Engineer: The target is a response regulator from Aggregatilinea: MPKILVVEDDGDLLYLYGTVLTRRGYGIEPVKRSADALLHLTNEPFDLIILDIGMPDISGLRILEFTHGDARLKQIPVIVVSANEQNASSARAWGVQHFFVKPVKMQDLVTLVDRLLQSSGGETGQT

The starting antibody Fv, numbered sequentially along each chain, is: VH: EVKLLESGPGLVAPSESLSITCTISGFDISKKSISWIRQPPGKGLEWLGVIWEGGSTDFNSLFKSRLSITRDNSKSQVFLEMDSLQTDDTAMYYCAKNIDPVLLDYWGQGTSVTVSS VL: EIVMTQSPKFMSTSIGDRVNITCKATQNIDEWLTWYQQKPGQSPQALIFLADERQTGVPARFTGSGSGTDFTLTINNVKSEDLADYFCLQVDSDELTFGSGTKLEIK

Predicted complex (target, then binder):
């Protein structure tokens, strides 16, 4: 079961992302704070990171810096979500290829998640 | 406790403009999206538009030319402006909190607007 | 614009009955549909999102089903407090559209 780290300080959105992606058969680790995300990344594996930039205690860009600087973690695909489209260039500087400006159509997010996790894992739901 | 409260003019003359304020407590409006919805007497709900977390807006295409939605984050207020009112713009007007874009989870009590000479 | 057509417009039922209210979309919206209840003199309240996910506090006798273009809200074992108008809302596009509404009356 592919496992997704979801980093989002808005509890409503975190609940929504969790509900939508769990219905698709993915494991979800929801975190509200960047510091907690860093702890999870150190202690357990993930197949995808969904990251909202603009977290209150630590910028989401520090998560990108952390994963980019680690040979294991930089292989994990990252989807960045932001209310501010100006953050796209900062995310691209850390190698992020998938950027959404809020509001994100959940259909578009789900389609991308399925594509990224199907091509990397090639797994459950072969029928 | 999440609370949204609409306040508006009550009565507006035809061809004049409407301004309604949504005053919000219980959450930070710079981090949330707010929709405006109206309900003509005895009729269904009409979604008018939204201001998203980042400040961009989307509108119902039937009303887009007459609508403006703005906000003042420091006052925790969202504003609906509508121009060139006619009698069929008479309705209850609501603001509601979006969980983007899927769910209007908290609604104000509404404010009644009558357009009459 | 995505048009949502609800039926029936009016329904009269008895306590204990099972009621189905339908919404039809003019194009595929997958599961991106929400149901709302509006009791007399009140603001609307969310019942179901993602076509079949019940909001916290909503009784289990309310269920949603469907995907694509055809959606159903089912009320099992209707109670007197279910007297309300019911609305669907498509949330697949940037322009959100409500269904025309269904008034449920209790005999």

Analyst: All structures and outcomes here are a model's predictions, plausible but unconfirmed by measurement.

Engineer: What comes of VH D58→N with VL D92→Y?

Analyst: The mutant ranks higher and becomes the baseline. In CDR-L3, VL D92 only grazes target K105 and Q107, whereas tyrosine rests against Q107. VH 58, in CDR-H2, makes no lasting contact either way. Neither substitution can take sole credit.

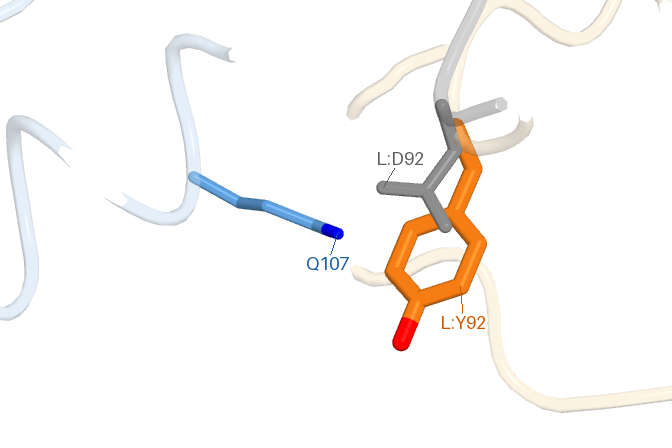
VL D92→Y beside target Q107, with the old side chain gray, the new orange and the target blue. These views use one predicted model apiece and draw its polar contacts as dashes; only those that persist from model to model count as bonds in the text.

Engineer: And VH D100→L with VL W32→M and Y92→Q?

Analyst: Predicted affinity falls sharply. The replaced residues lie against the target: VH D100 at P103, VL W32 at V20, M106 and Q107, and VL Y92 at Q107. Losing both rings may cost packing, but the mutant cannot be placed reliably.

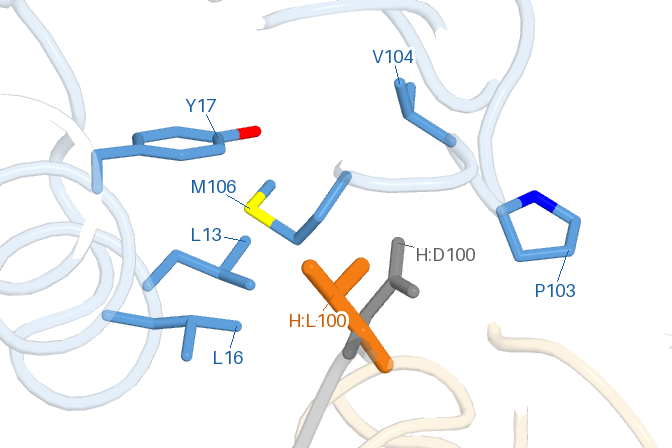
VH D100→L near target L16, P103 and M106.

Engineer: What about VL L50→R, in CDR-L2?

Analyst: It scores far below the baseline. Leucine nestles against target V20 and R23, with a backbone hydrogen bond to R23. No trustworthy arrangement emerges for arginine, whose positive charge probably repels R23.

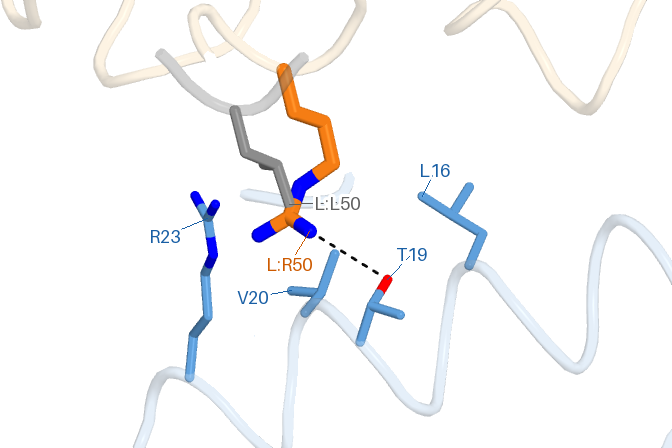
VL L50→R near target V20 and R23.

Engineer: How does VH D100→W, in CDR-H3, fare?

Analyst: Predicted affinity rises, and tryptophan is carried forward. Both residues lean on target P103, so the contacts alone don't explain it. An acid may be poorly suited to this largely nonpolar patch.

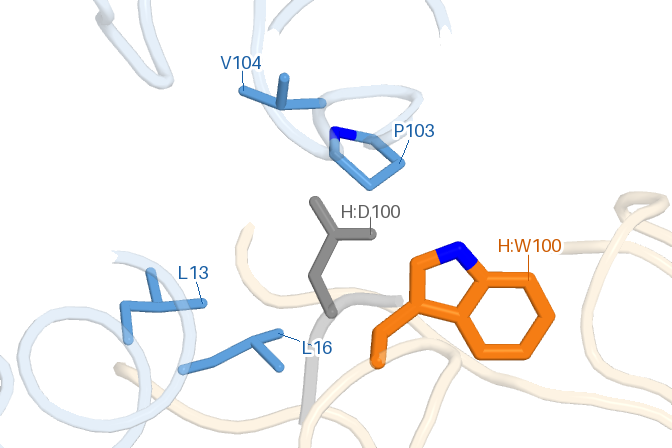
VH D100→W near target P103 and V104.

Engineer: Suppose we combine VH K31→Y, VH E53→M and VL E53→Y?

Analyst: That ranks far lower. Salt bridges vanish from VH K31 to target D9, VH E53 to target K102, and VL E53 to target R23. The new VH residues only skim the surface, while VL Y53 keeps contact with target T19. Lost charge pairing is the likely cause.

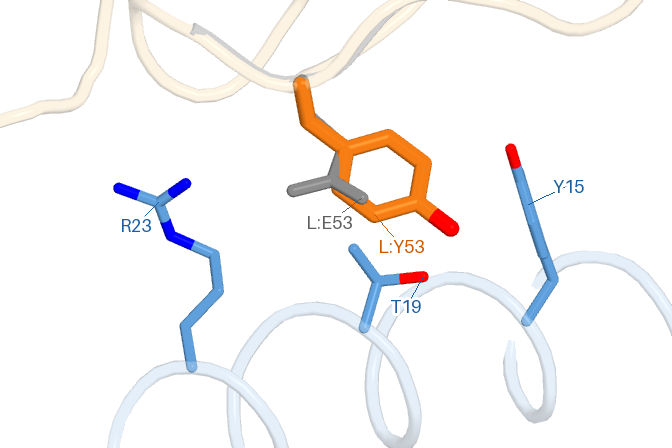
VL E53→Y near target T19 and R23.

Engineer: What does VH P101→N do?

Analyst: It ranks about level, so the baseline stays. Proline brushes target M106, and asparagine has no steady partner. VH W100 gains packing with target L13, Y17 and V104, while VL Y92 loses its packing with Q107, perhaps an even trade.

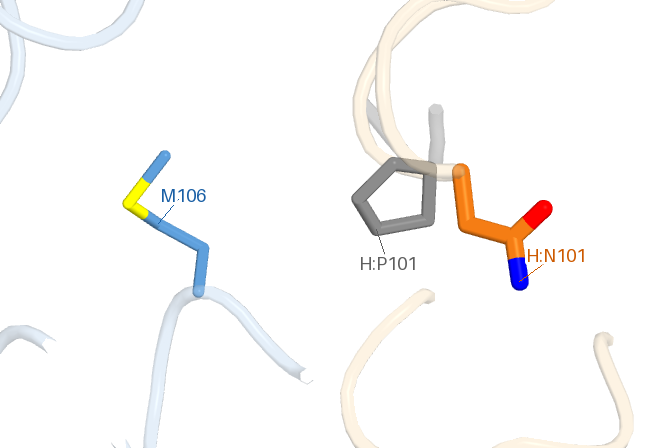
VH P101→N beside target M106.

Engineer: And reverting with VL Y92→D?

Analyst: Predicted affinity hardly moves, and tyrosine stays. The backbone hydrogen bond to target Q107 persists, and a side-chain hydrogen bond replaces the ring's packing. The ring seems dispensable here.

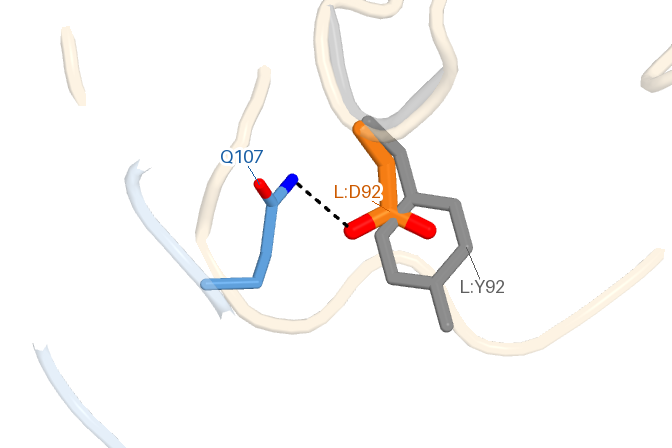
VL Y92→D beside target Q107.

Engineer: How about VH I99→F with VL E53→Q?

Analyst: The pair is predicted to weaken binding greatly. In the baseline, VH I99 fits against target D12 and L16, while VL E53 touches T19 and pairs with R23. The mutant's placement is uncertain; crowding by phenylalanine, the missing charge, or both could be responsible.

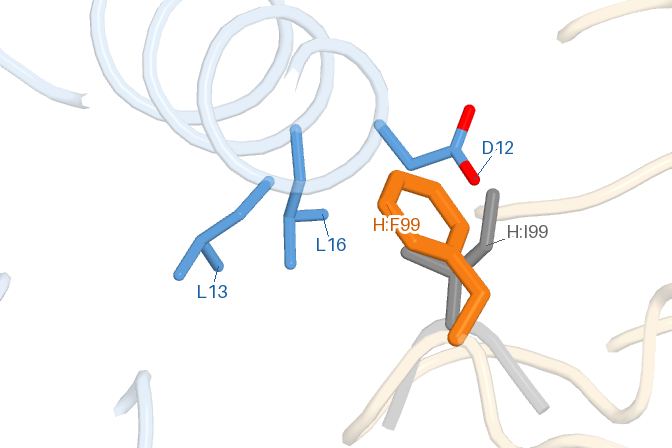
VH I99→F near target D12, L13 and L16.

Engineer: What happens with VH E53→Q, I99→V and W100→G?

Analyst: The mutant scores below the baseline. Glutamine touches target A83 and K102 but loses the salt bridge, and valine retains the contacts with D12 and L16. Glycine gives up target P103 and scarcely reaches L13 and L16. That lost packing may matter, though it isn't isolated.

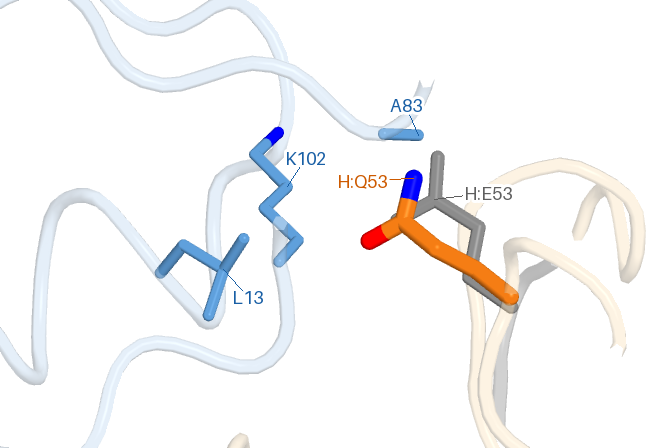
VH E53→Q near target A83 and K102.

Engineer: And VH W100→N, P101→N and V102→I, all in CDR-H3?

Analyst: They are predicted to strengthen binding, and all enter the baseline. VH N100 trades target P103 for L16 and M106, and hydrogen-bonds to the V104 backbone. VH I102 keeps valine's contact with target L16 and adds M106, while VH N101 has no stable contact. Elsewhere, VL Y92 gains a backbone hydrogen bond to target K105, and VL W32 loses V20. Pairing a neutral amide with the backbone while covering more nonpolar surface plausibly helps.

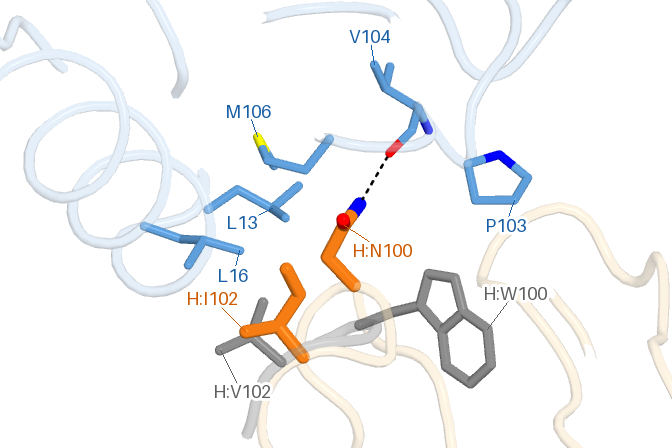
VH W100→N and V102→I near target L16, V104 and M106.

Engineer: What about VH E53→Q alone?

Analyst: It scores about the same and isn't kept. Contact with target A83 survives, the K102 salt bridge goes, and VL W32 regains target V20. That bridge appears optional in this setting.

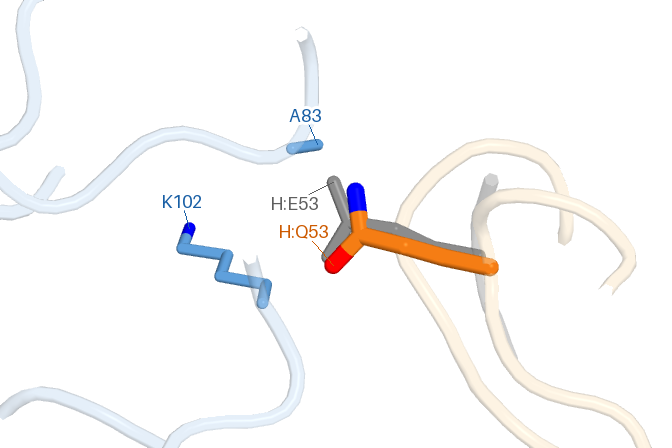
VH E53→Q beside target A83 and K102.

Engineer: How do VH W52→Y, N100→E and I102→N fare?

Analyst: Predicted affinity falls steeply. Tyrosine still covers target P103. Glutamate touches target L13 and M106 but loses L16 and the V104 bond, and VH N102 disengages. VH I99 also loses target L16, and VL L50 its backbone bond to R23. New hydrogen bonds from VH N101 to target M106 and Q107 apparently cannot compensate for uncovering L16 and the other losses.

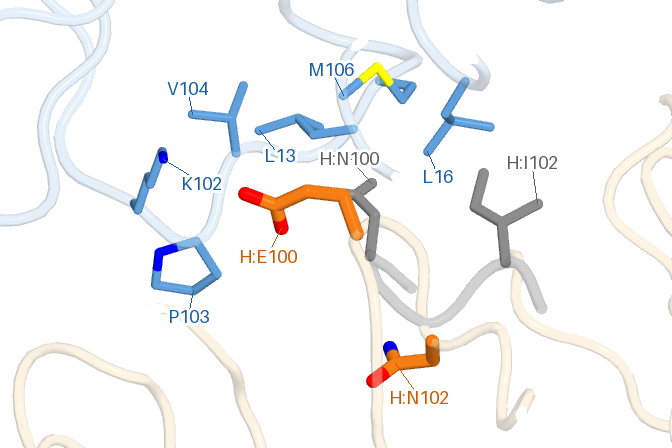
VH N100→E and I102→N near target L16, V104 and M106.

Engineer: And VL Y92→N?

Analyst: The ranking is essentially unchanged, so tyrosine remains. Backbone hydrogen bonds to target K105 and Q107 hold. The ring's packing and the salt bridge from VL D94 to target K105 go, while VH N100 and VL V91 gain hydrogen bonds to target M106 and Q107, respectively. VL 92 probably works mainly through its backbone.

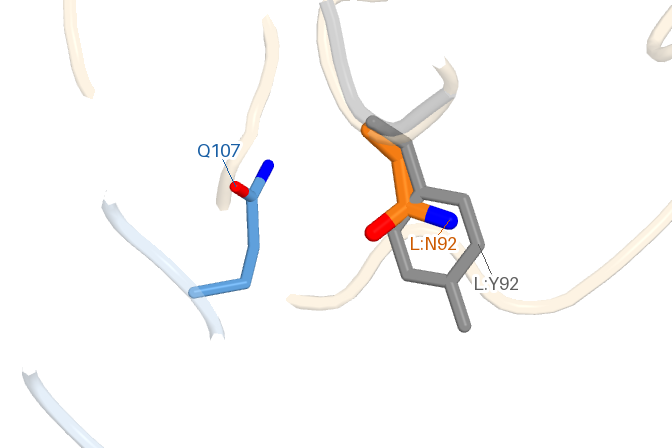
VL Y92→N beside target Q107.

Engineer: What of VH K31→M and W52→M with VL L50→D?

Analyst: This mutant ranks far lower. VH M31 loses the salt bridge to target D9, while VH M52 still meets P103. VL D50 gains a bridge to target R23 but leaves V20, and VL Y92 loses its K105 bond. Other gains, including a bridge from VL E31 to target R24, don't rescue it, and no single substitution can be blamed.

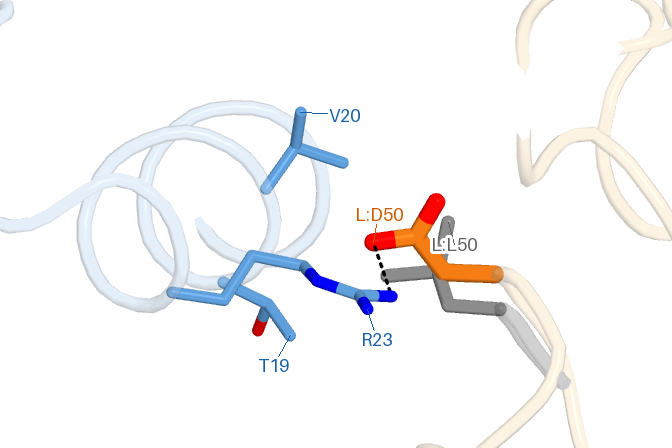
VL L50→D near target T19, V20 and R23.

Engineer: What does VH K32→H, in CDR-H1, do?

Analyst: It is predicted to weaken binding. Lysine forms salt bridges with target D10 and D12; histidine only touches and hydrogen-bonds to D10. Target L16 also loses VH N100 and gains VL F49. Mostly neutral histidine probably serves these acids less well.

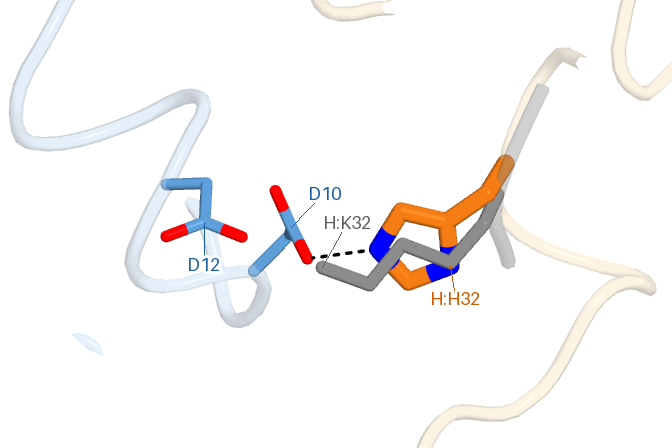
VH K32→H beside target D10 and D12.

Engineer: Which design is best overall?

Analyst: The one carrying VH D58→N, D100→N, P101→N and V102→I with VL D92→Y. It ranks far higher than the start, with a confidently modelled interface: VH: EVKLLESGPGLVAPSESLSITCTISGFDISKKSISWIRQPPGKGLEWLGVIWEGGSTNFNSLFKSRLSITRDNSKSQVFLEMDSLQTDDTAMYYCAKNINNILLDYWGQGTSVTVSS VL: EIVMTQSPKFMSTSIGDRVNITCKATQNIDEWLTWYQQKPGQSPQALIFLADERQTGVPARFTGSGSGTDFTLTINNVKSEDLADYFCLQVYSDELTFGSGTKLEIK

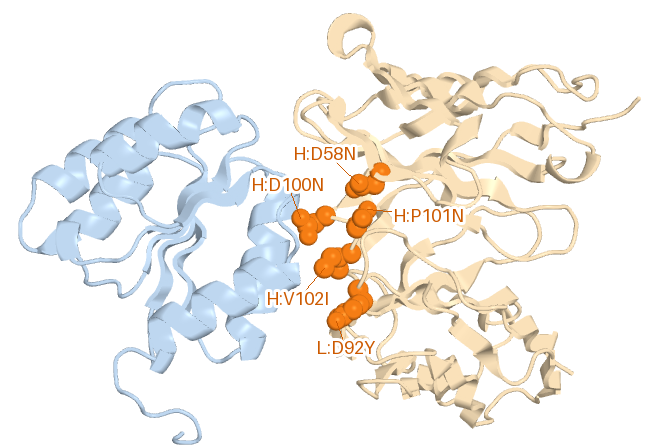
The final complex, with the target pale blue, the binder pale orange and substituted side chains as orange spheres.

Engineer: So what does this target want from a binder?

Analyst: The predictions favor nonpolar packing flanked by matched charges. Aliphatic VH I99 and I102 cover target L16, with neutral VH N100 bonding to the V104 backbone. VH W52 covers target P103, VL W32 meets M106 and Q107, and VL L50 meets V20 and R23. Lysines at VH 31, 32 and 97 face the target's acidic D9, D10 and D12, while acids at VL 52 and 53 face R23. VL 92 and VH 53 tolerate some polar replacements.

Single substitutions argue against arginine at VL 50 and histidine at VH 32. With less certainty, combined mutants argue against removing several salt bridges together, enlarging VH 99, or pairing an acid at VH 100 with a polar VH 102.